The starting design is an 85-residue helical minibinder that lies against a bacterial bis(5'-nucleosyl)-tetraphosphatase (asymmetrical). All structures and outcomes are computed predictions, with nothing measured in the laboratory.

Target sequence: MVAGGATSEDCVFCRIVRGEFETAFVAESDLAVAFRDLHPQAPTHVLVVPRVHVVALRDLDDDALAAGLLRLATEVARCEGLTEGGGFRVLTNDGPDAGQTVDHLHLHVLGGRPLPAPLA

Starting design: SSVRKEVRTYIRLGDQLIQIFEEAGDLSEEAQQAIKDFQKKADELKGKEPTEEDRAELKELLKKMIEEFLSFIASREVGQQEQNN

This is the structural model for those sequences.
């Protein structure tokens, strides 16, 4: 069972999205927001999250939201200069075996250097 | 009151973040300090009627923990790469 709660009232990401902690968004749309890791492991490391509370990828059943998340992730990559260079990685983890630590769907956008091969 | 409700909410949220941090281990010094500072303030407020100043301070401590939490998620969920020198 991952932390972060099952409802928007108990979810830190929902509250971040609502602006309760004044987190700076590097990009946003009607459906999603993007915010930067302050201690990045790559030159670009941005989280893209839906504004509505969706727990994980398995729970994403709204086609407009699914497309909107990927489009905002690509927009982040473009604004970071990654689409005219070496590229970028988008990933999300569903469940504890995959390493999901928060019960609010989030995509990682990574780039700005060669990235290690996924897994192992 | 509104202050009391907000303080209770901040404590609940902070405790959720701390639980995630503690399950993971290997916390940075910055994360450890943010946790300590938050817990100290939360403990000081037990059994007291909080003031607006208490709420503001607790919120700032929670914001600091959130910043460290986002870095923790970034590092942990993407995977730690062992450095082979």
């Amino acid at each position: 069972m991952v932390a972060g709660g099952a409802t928007s009232e108990d979810c830190v990401f929902c509250r971040i999205v609502r602006g309760e902690f004044e987190t700076a968004f590097v990009a946003e749309s009607d459906l999603a927001v993007a915010f930067r890791d302050l201690h990045p492991q790559a030159p670009t490391h941005v989280l893209v999250v839906p504004r509505v509370h969706v727990v994980a990828l398995r729970d994403l059943d709204d086609d407009a939201l699914a497309a909107g998340l990927l489009r905002l992730a690509t927009e982040v990559a473009r604004c970071e200069g990654l689409t005219e260079g070496g590229g970028f990685r988008v990933l999300t983890n569903d469940g504890p075996d995959a390493g999901q630590t928060v019960d609010h769907l989030h995509l990682h956008v990574l780039g700005g250097r060669p990235l290690p091969a996924p897994l192992a | 009151s509104s202050v009391r409700k907000e303080v209770r909410t901040y404590i609940r949220l902070g405790d959720q973040l701390i639980q995630i941090f503690e399950e993971a281990g290997d916390l940075s010094e910055e994360a450890q300090q943010a946790i300590k500072d938050f817990q100290k303030k939360a403990d000081e407020l037990k059994g007291k009627e909080p003031t607006e100043e208490d709420r503001a301070e607790l919120k700032e401590l929670l914001k600091k923990m959130i910043e460290e939490f986002l870095s923790f998620i970034a590092s942990r969920e993407v995977g730690q790469q062992e450095q082979n020198n």

Binder helix 3 supplies most of the interface. Its L62, I66, F69, L70 and I73 cover a hydrophobic surface formed by target V12, F13, I16, F21, F35 and V102. Binder S71 hydrogen-bonds to target D37 and H39, and binder E77 to target N93, T101, H106 and H108. From helix 1, L13 and L17 meet target V12, while R12 forms a salt bridge with target D10. This design is the first reference, and a variant replaces it only by outperforming it.

## Variant 1

Y10W/L17K gives a predicted loss. In helix 1, the tryptophan only grazes target R15 and E20. The lysine still reaches target V12, but its charge may suit that nonpolar neighbour poorly. The salt bridge from binder K63 to target E22 also disappears.

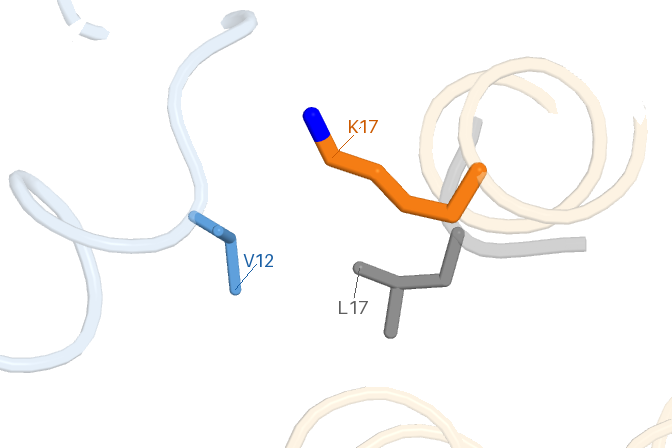
L17K beside target V12, with the old side chain in gray, the new one in orange and the target in blue. The close-ups each come from a single predicted structure, whose polar contacts are dashed; the text goes by what most predictions agree on, which may be fewer bonds.

## Variant 2

With L70F/I73V, computed binding goes down. The phenylalanine keeps the leucine's partners and adds target T23, while the shorter valine holds target V102 but loses F13. The ring may be too bulky here, although the two effects are not separated.

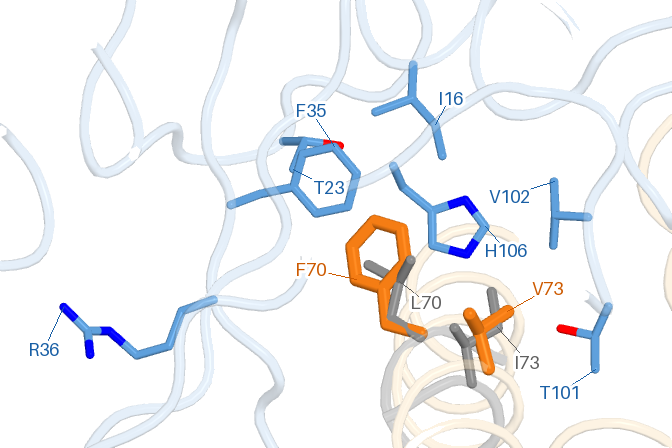
L70F/I73V among target I16, T23, F35 and V102.

## Variant 3

K63M/R76K leaves computed binding essentially unchanged. On helix 3, methionine stays against target F21 and E22 without the salt bridge, and position 76 gives up a marginal contact with target T101. Neither lost interaction appears essential.

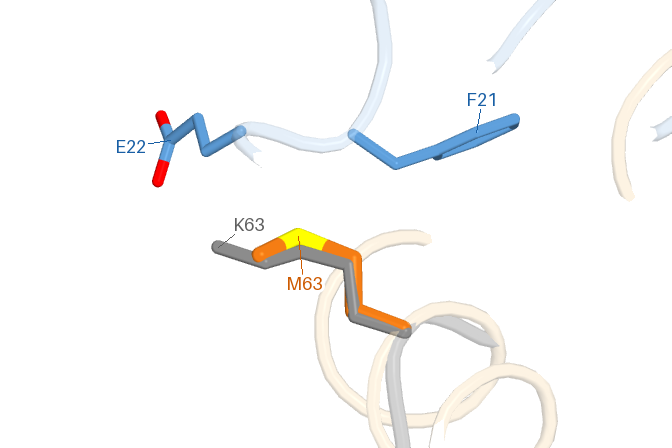
K63M beside target F21 and E22.

## Variant 4

I73A/Q81N underperforms in silico. Alanine cannot reach target F13 and V102 as isoleucine does, probably leaving hydrophobic surface uncovered. In the binder's terminal loop, position 81 also loses target P116.

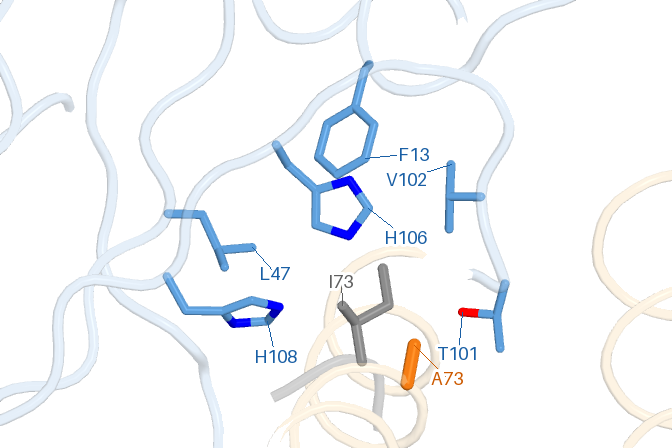
I73A near target F13, T101 and V102.

## Variant 5

E67V/E77D is expected to hurt. Valine preserves the contact with target L38. Aspartate, one methylene shorter than glutamate, retains most hydrogen bonds but loses the one to the target T101 backbone, along with close packing against target G99, T101 and H106. Reach may therefore matter as well as charge.

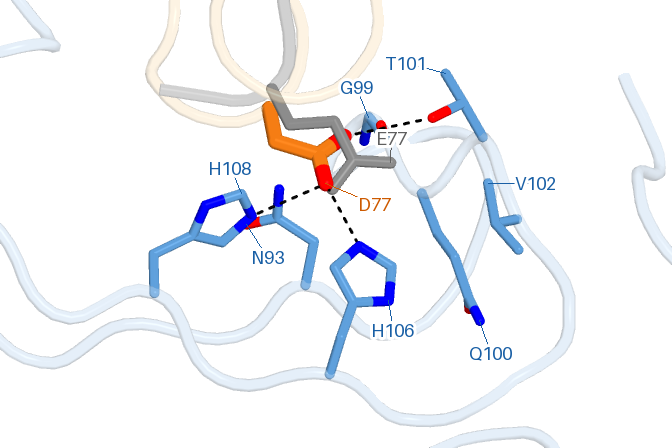
E77D among target N93, T101, H106 and H108.

## Variant 6

T9S/K59H produces a large predicted gain and becomes the reference. On helix 1, serine hydrogen-bonds to target R15, which threonine only brushes. On helix 3, histidine keeps the bond to the target E20 backbone and adds contact with the ring of target F21. Either new interaction, or both, could account for the gain.

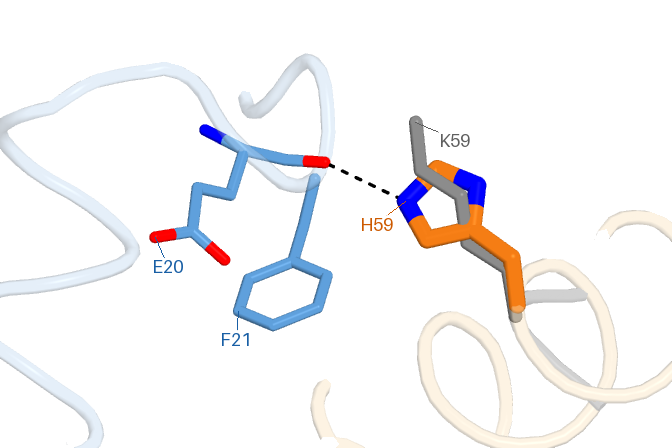
K59H beside target E20 and F21.

## Variant 7

The modelled interface deteriorates with F69V/R76N. In the reference, binder F69 spans target V12 and V102, whereas valine engages neither. Position 76 has only a faint contact with target T101 to lose, so removal of the ring is the likelier cause.

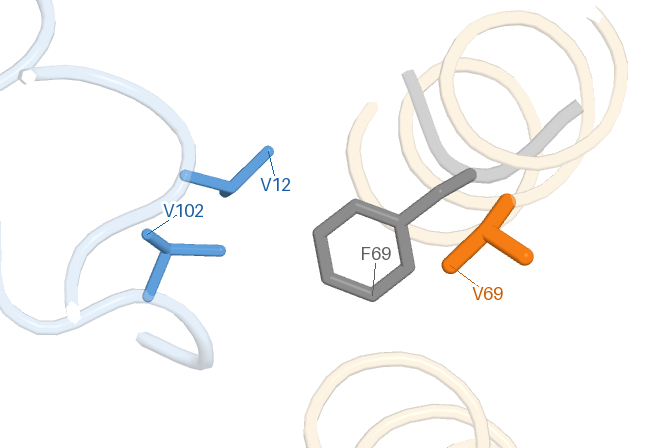
F69V with target V12 and V102.

## Variant 8

S9T/L17M lowers computed binding. Restoring threonine removes the hydrogen bond to target R15, while methionine maintains the leucine's contact with target V12. This fits a useful role for binder S9, though the methionine may contribute to the loss.

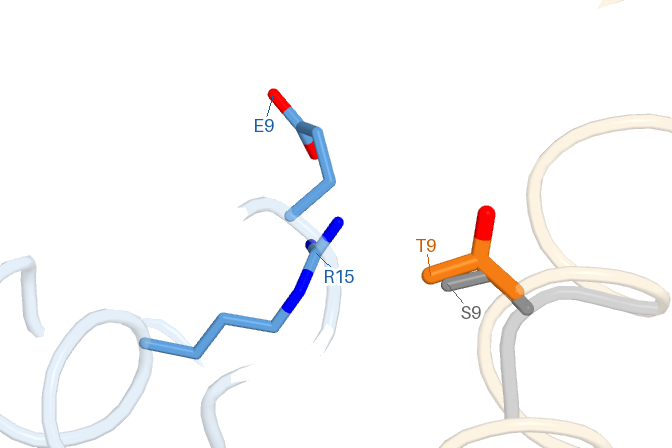
S9T near target E9 and R15.

## Variant 9

L13I/A74Q brings a predicted loss. Isoleucine on helix 1 trades target F21 for D10, a less natural partner for a hydrocarbon side chain. Glutamine adds contact with target L47 and a hydrogen bond to target H45, but may crowd a site that accommodates alanine.

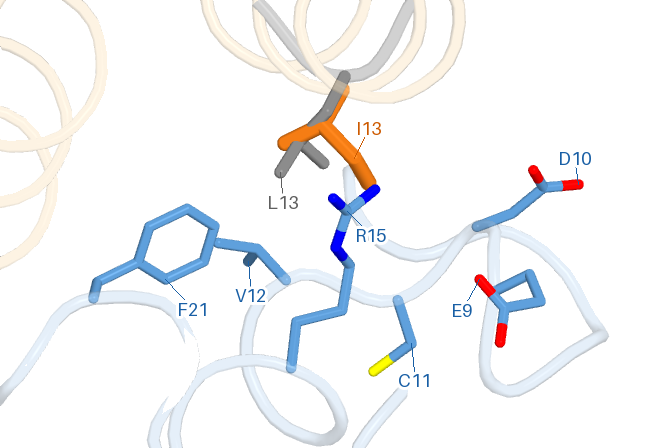
L13I among target D10, V12, R15 and F21.

## Variant 10

Computed binding falls sharply with L70H/A74T. Histidine keeps target F35 but leaves F13 and I16 for R36, D37 and L47. Threonine gains a hydrogen bond to target D37. A polar ring on the hydrophobic face plausibly costs more than that bond returns, and extra bulk at position 74 may add to the cost.

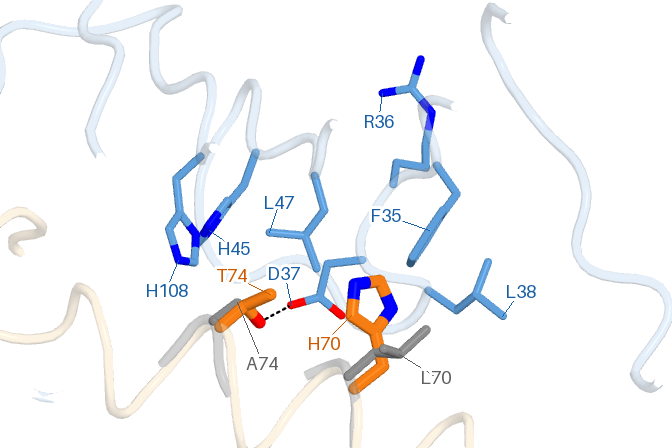
L70H/A74T among target F35, D37, H45 and L47.

## Variant 11

E67I/E82R is neutral in silico and is not carried forward. Isoleucine meets target L38 just as glutamate does. Charge reversal in the terminal loop removes a salt bridge to target R113 and most contact with target P116, suggesting that position 82 contributes little.

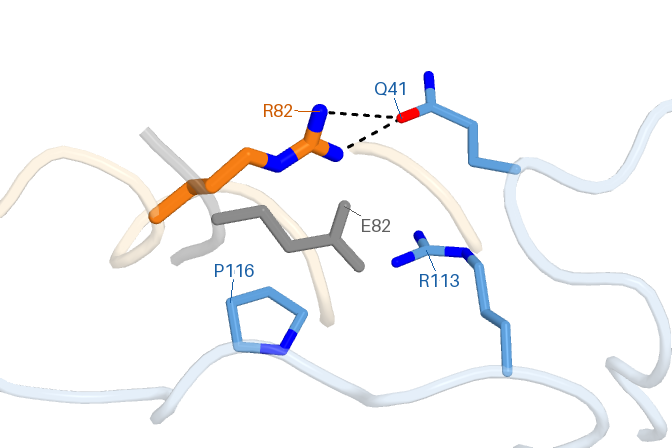
E82R near target R113 and P116.

## Variant 12

L17A/S75D underperforms the reference in silico. Alanine no longer reaches target V12, and aspartate replaces a serine that skims target Q41 with a negative charge near target D37. Lost packing and repulsion are both plausible causes.

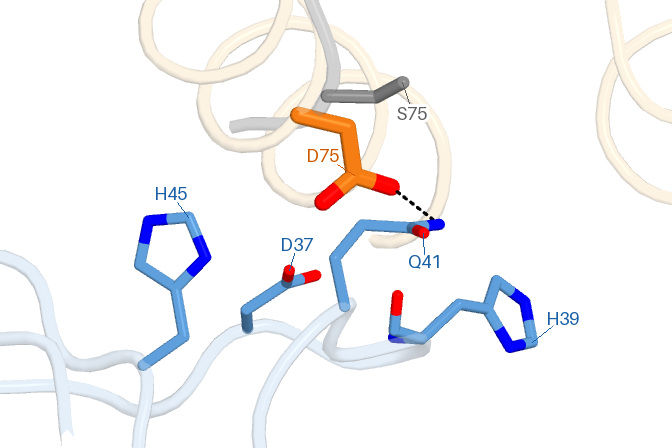
S75D near target D37, H39 and Q41.

## Variant 13

The modelled interface improves with L70I/I73V, which becomes the reference. Binder I70 retains target I16 and F35, and binder V73 retains target V102. Both lose target F13, so the contacts do not explain the gain. Variant 2 also contains I73V, which suggests that isoleucine fits position 70 better than phenylalanine, although the backgrounds differ.

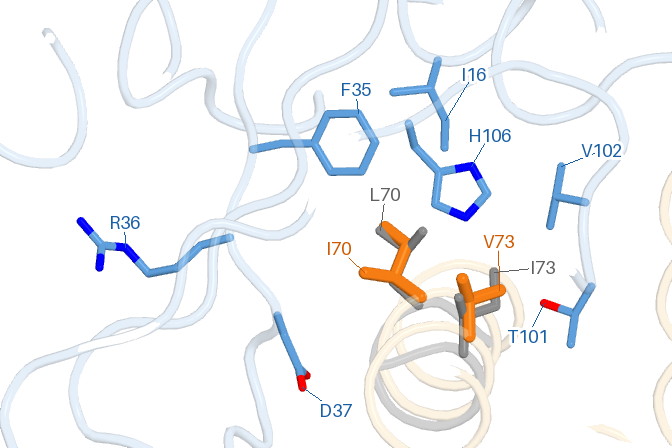
L70I/I73V among target I16, F35 and V102.

## Variant 14

S9G/L17E causes a large predicted loss. Glycine gives up the hydrogen bond to target R15, glutamate leaves target V12, and binder R12 loses its salt bridge with target D10. Helix 1 appears to loosen its hold, perhaps through glycine's flexibility and a charge where leucine met nonpolar surface.

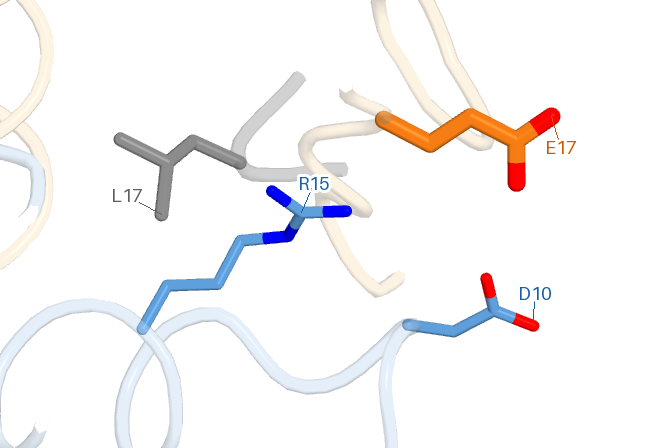
L17E with target D10 and R15, the old binder superimposed on the new pose.

## Variant 15

E68A/E77I is expected to hurt substantially. Alanine removes a hydrogen bond to target H39. Isoleucine touches target L91 and H108, but the glutamate's entire hydrogen-bond network with target N93, T101, H106 and H108 is gone. Leaving this polar site unsatisfied is probably the larger cost.

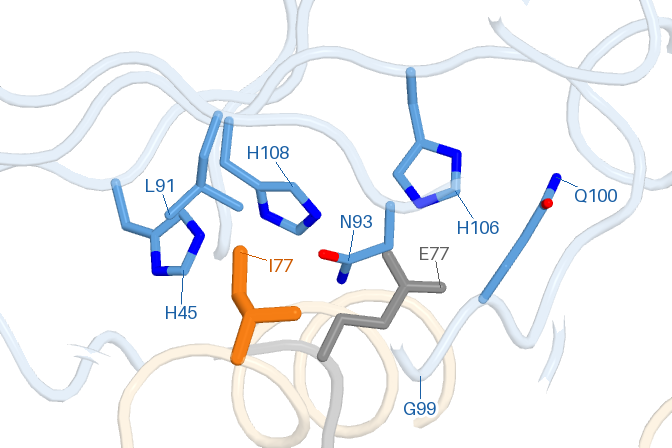
E77I among target L91, N93, H106 and H108.

## Variant 16

With S9E/L62I, the modelled interface deteriorates markedly. Despite its complementary charge, glutamate only skims target R15, and the serine's hydrogen bond is lost. Isoleucine stays on target F21, but binder H59 loses that ring and binder L13 and I66 lose target V12, suggesting a wider disturbance of packing.

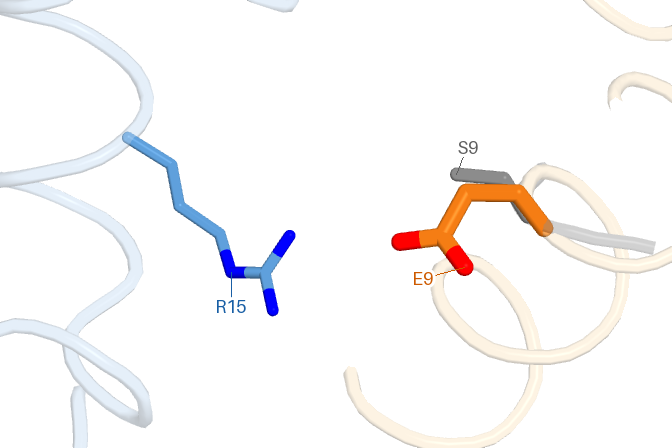
S9E beside target R15, the old binder superimposed on the new pose.

## Variant 17

Computed binding goes down with R12K/I70K. Binder K12 preserves the salt bridge to target D10, and binder K70 still lies against target I16 and F35. With the partners unchanged, the likely penalty is a charge placed in hydrophobic surroundings.

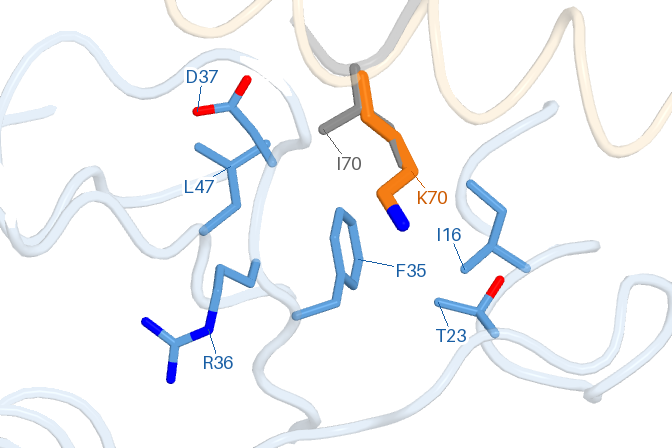
I70K among target I16, F35 and L47.

## Final design and target preferences

The best design is variant 13, which carries T9S/K59H/L70I/I73V. It shows a large predicted gain over the start, and its interface is modelled with confidence.

Final design: SSVRKEVRSYIRLGDQLIQIFEEAGDLSEEAQQAIKDFQKKADELKGKEPTEEDRAELHELLKKMIEEFISFVASREVGQQEQNN

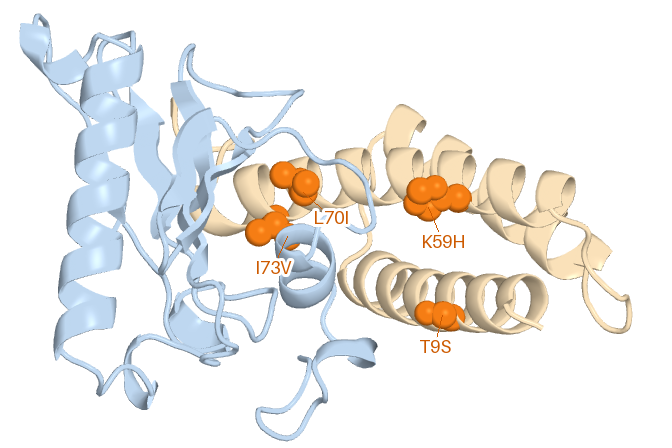
The final complex, with the target in pale blue, the binder in pale orange and the T9S/K59H/L70I/I73V side chains as orange spheres.

Because substitutions come in pairs, preferences at single positions remain inferences. The predictions favor a nonpolar face, built from binder L13, L17, L62, I66, F69, I70 and V73, over target V12, I16, F21, F35 and V102. Within it they favor leucine at 13 and 17, a large ring at 69, a branched aliphatic residue at 70 and more than alanine at 73.

Around that face, they favor glutamate at binder position 77 for the site lined by target T101, H106 and H108, serine at 9 for target R15, and histidine at 59 for target E20 and F21. Small residues, binder S71 and A74, sit against target D37, while positions 63, 67 and 82 appear more tolerant. The predictions disfavor charge at 17 or 70, rings at 70, larger residues at 74, an acid at 75, and a shorter or nonpolar side chain at 77.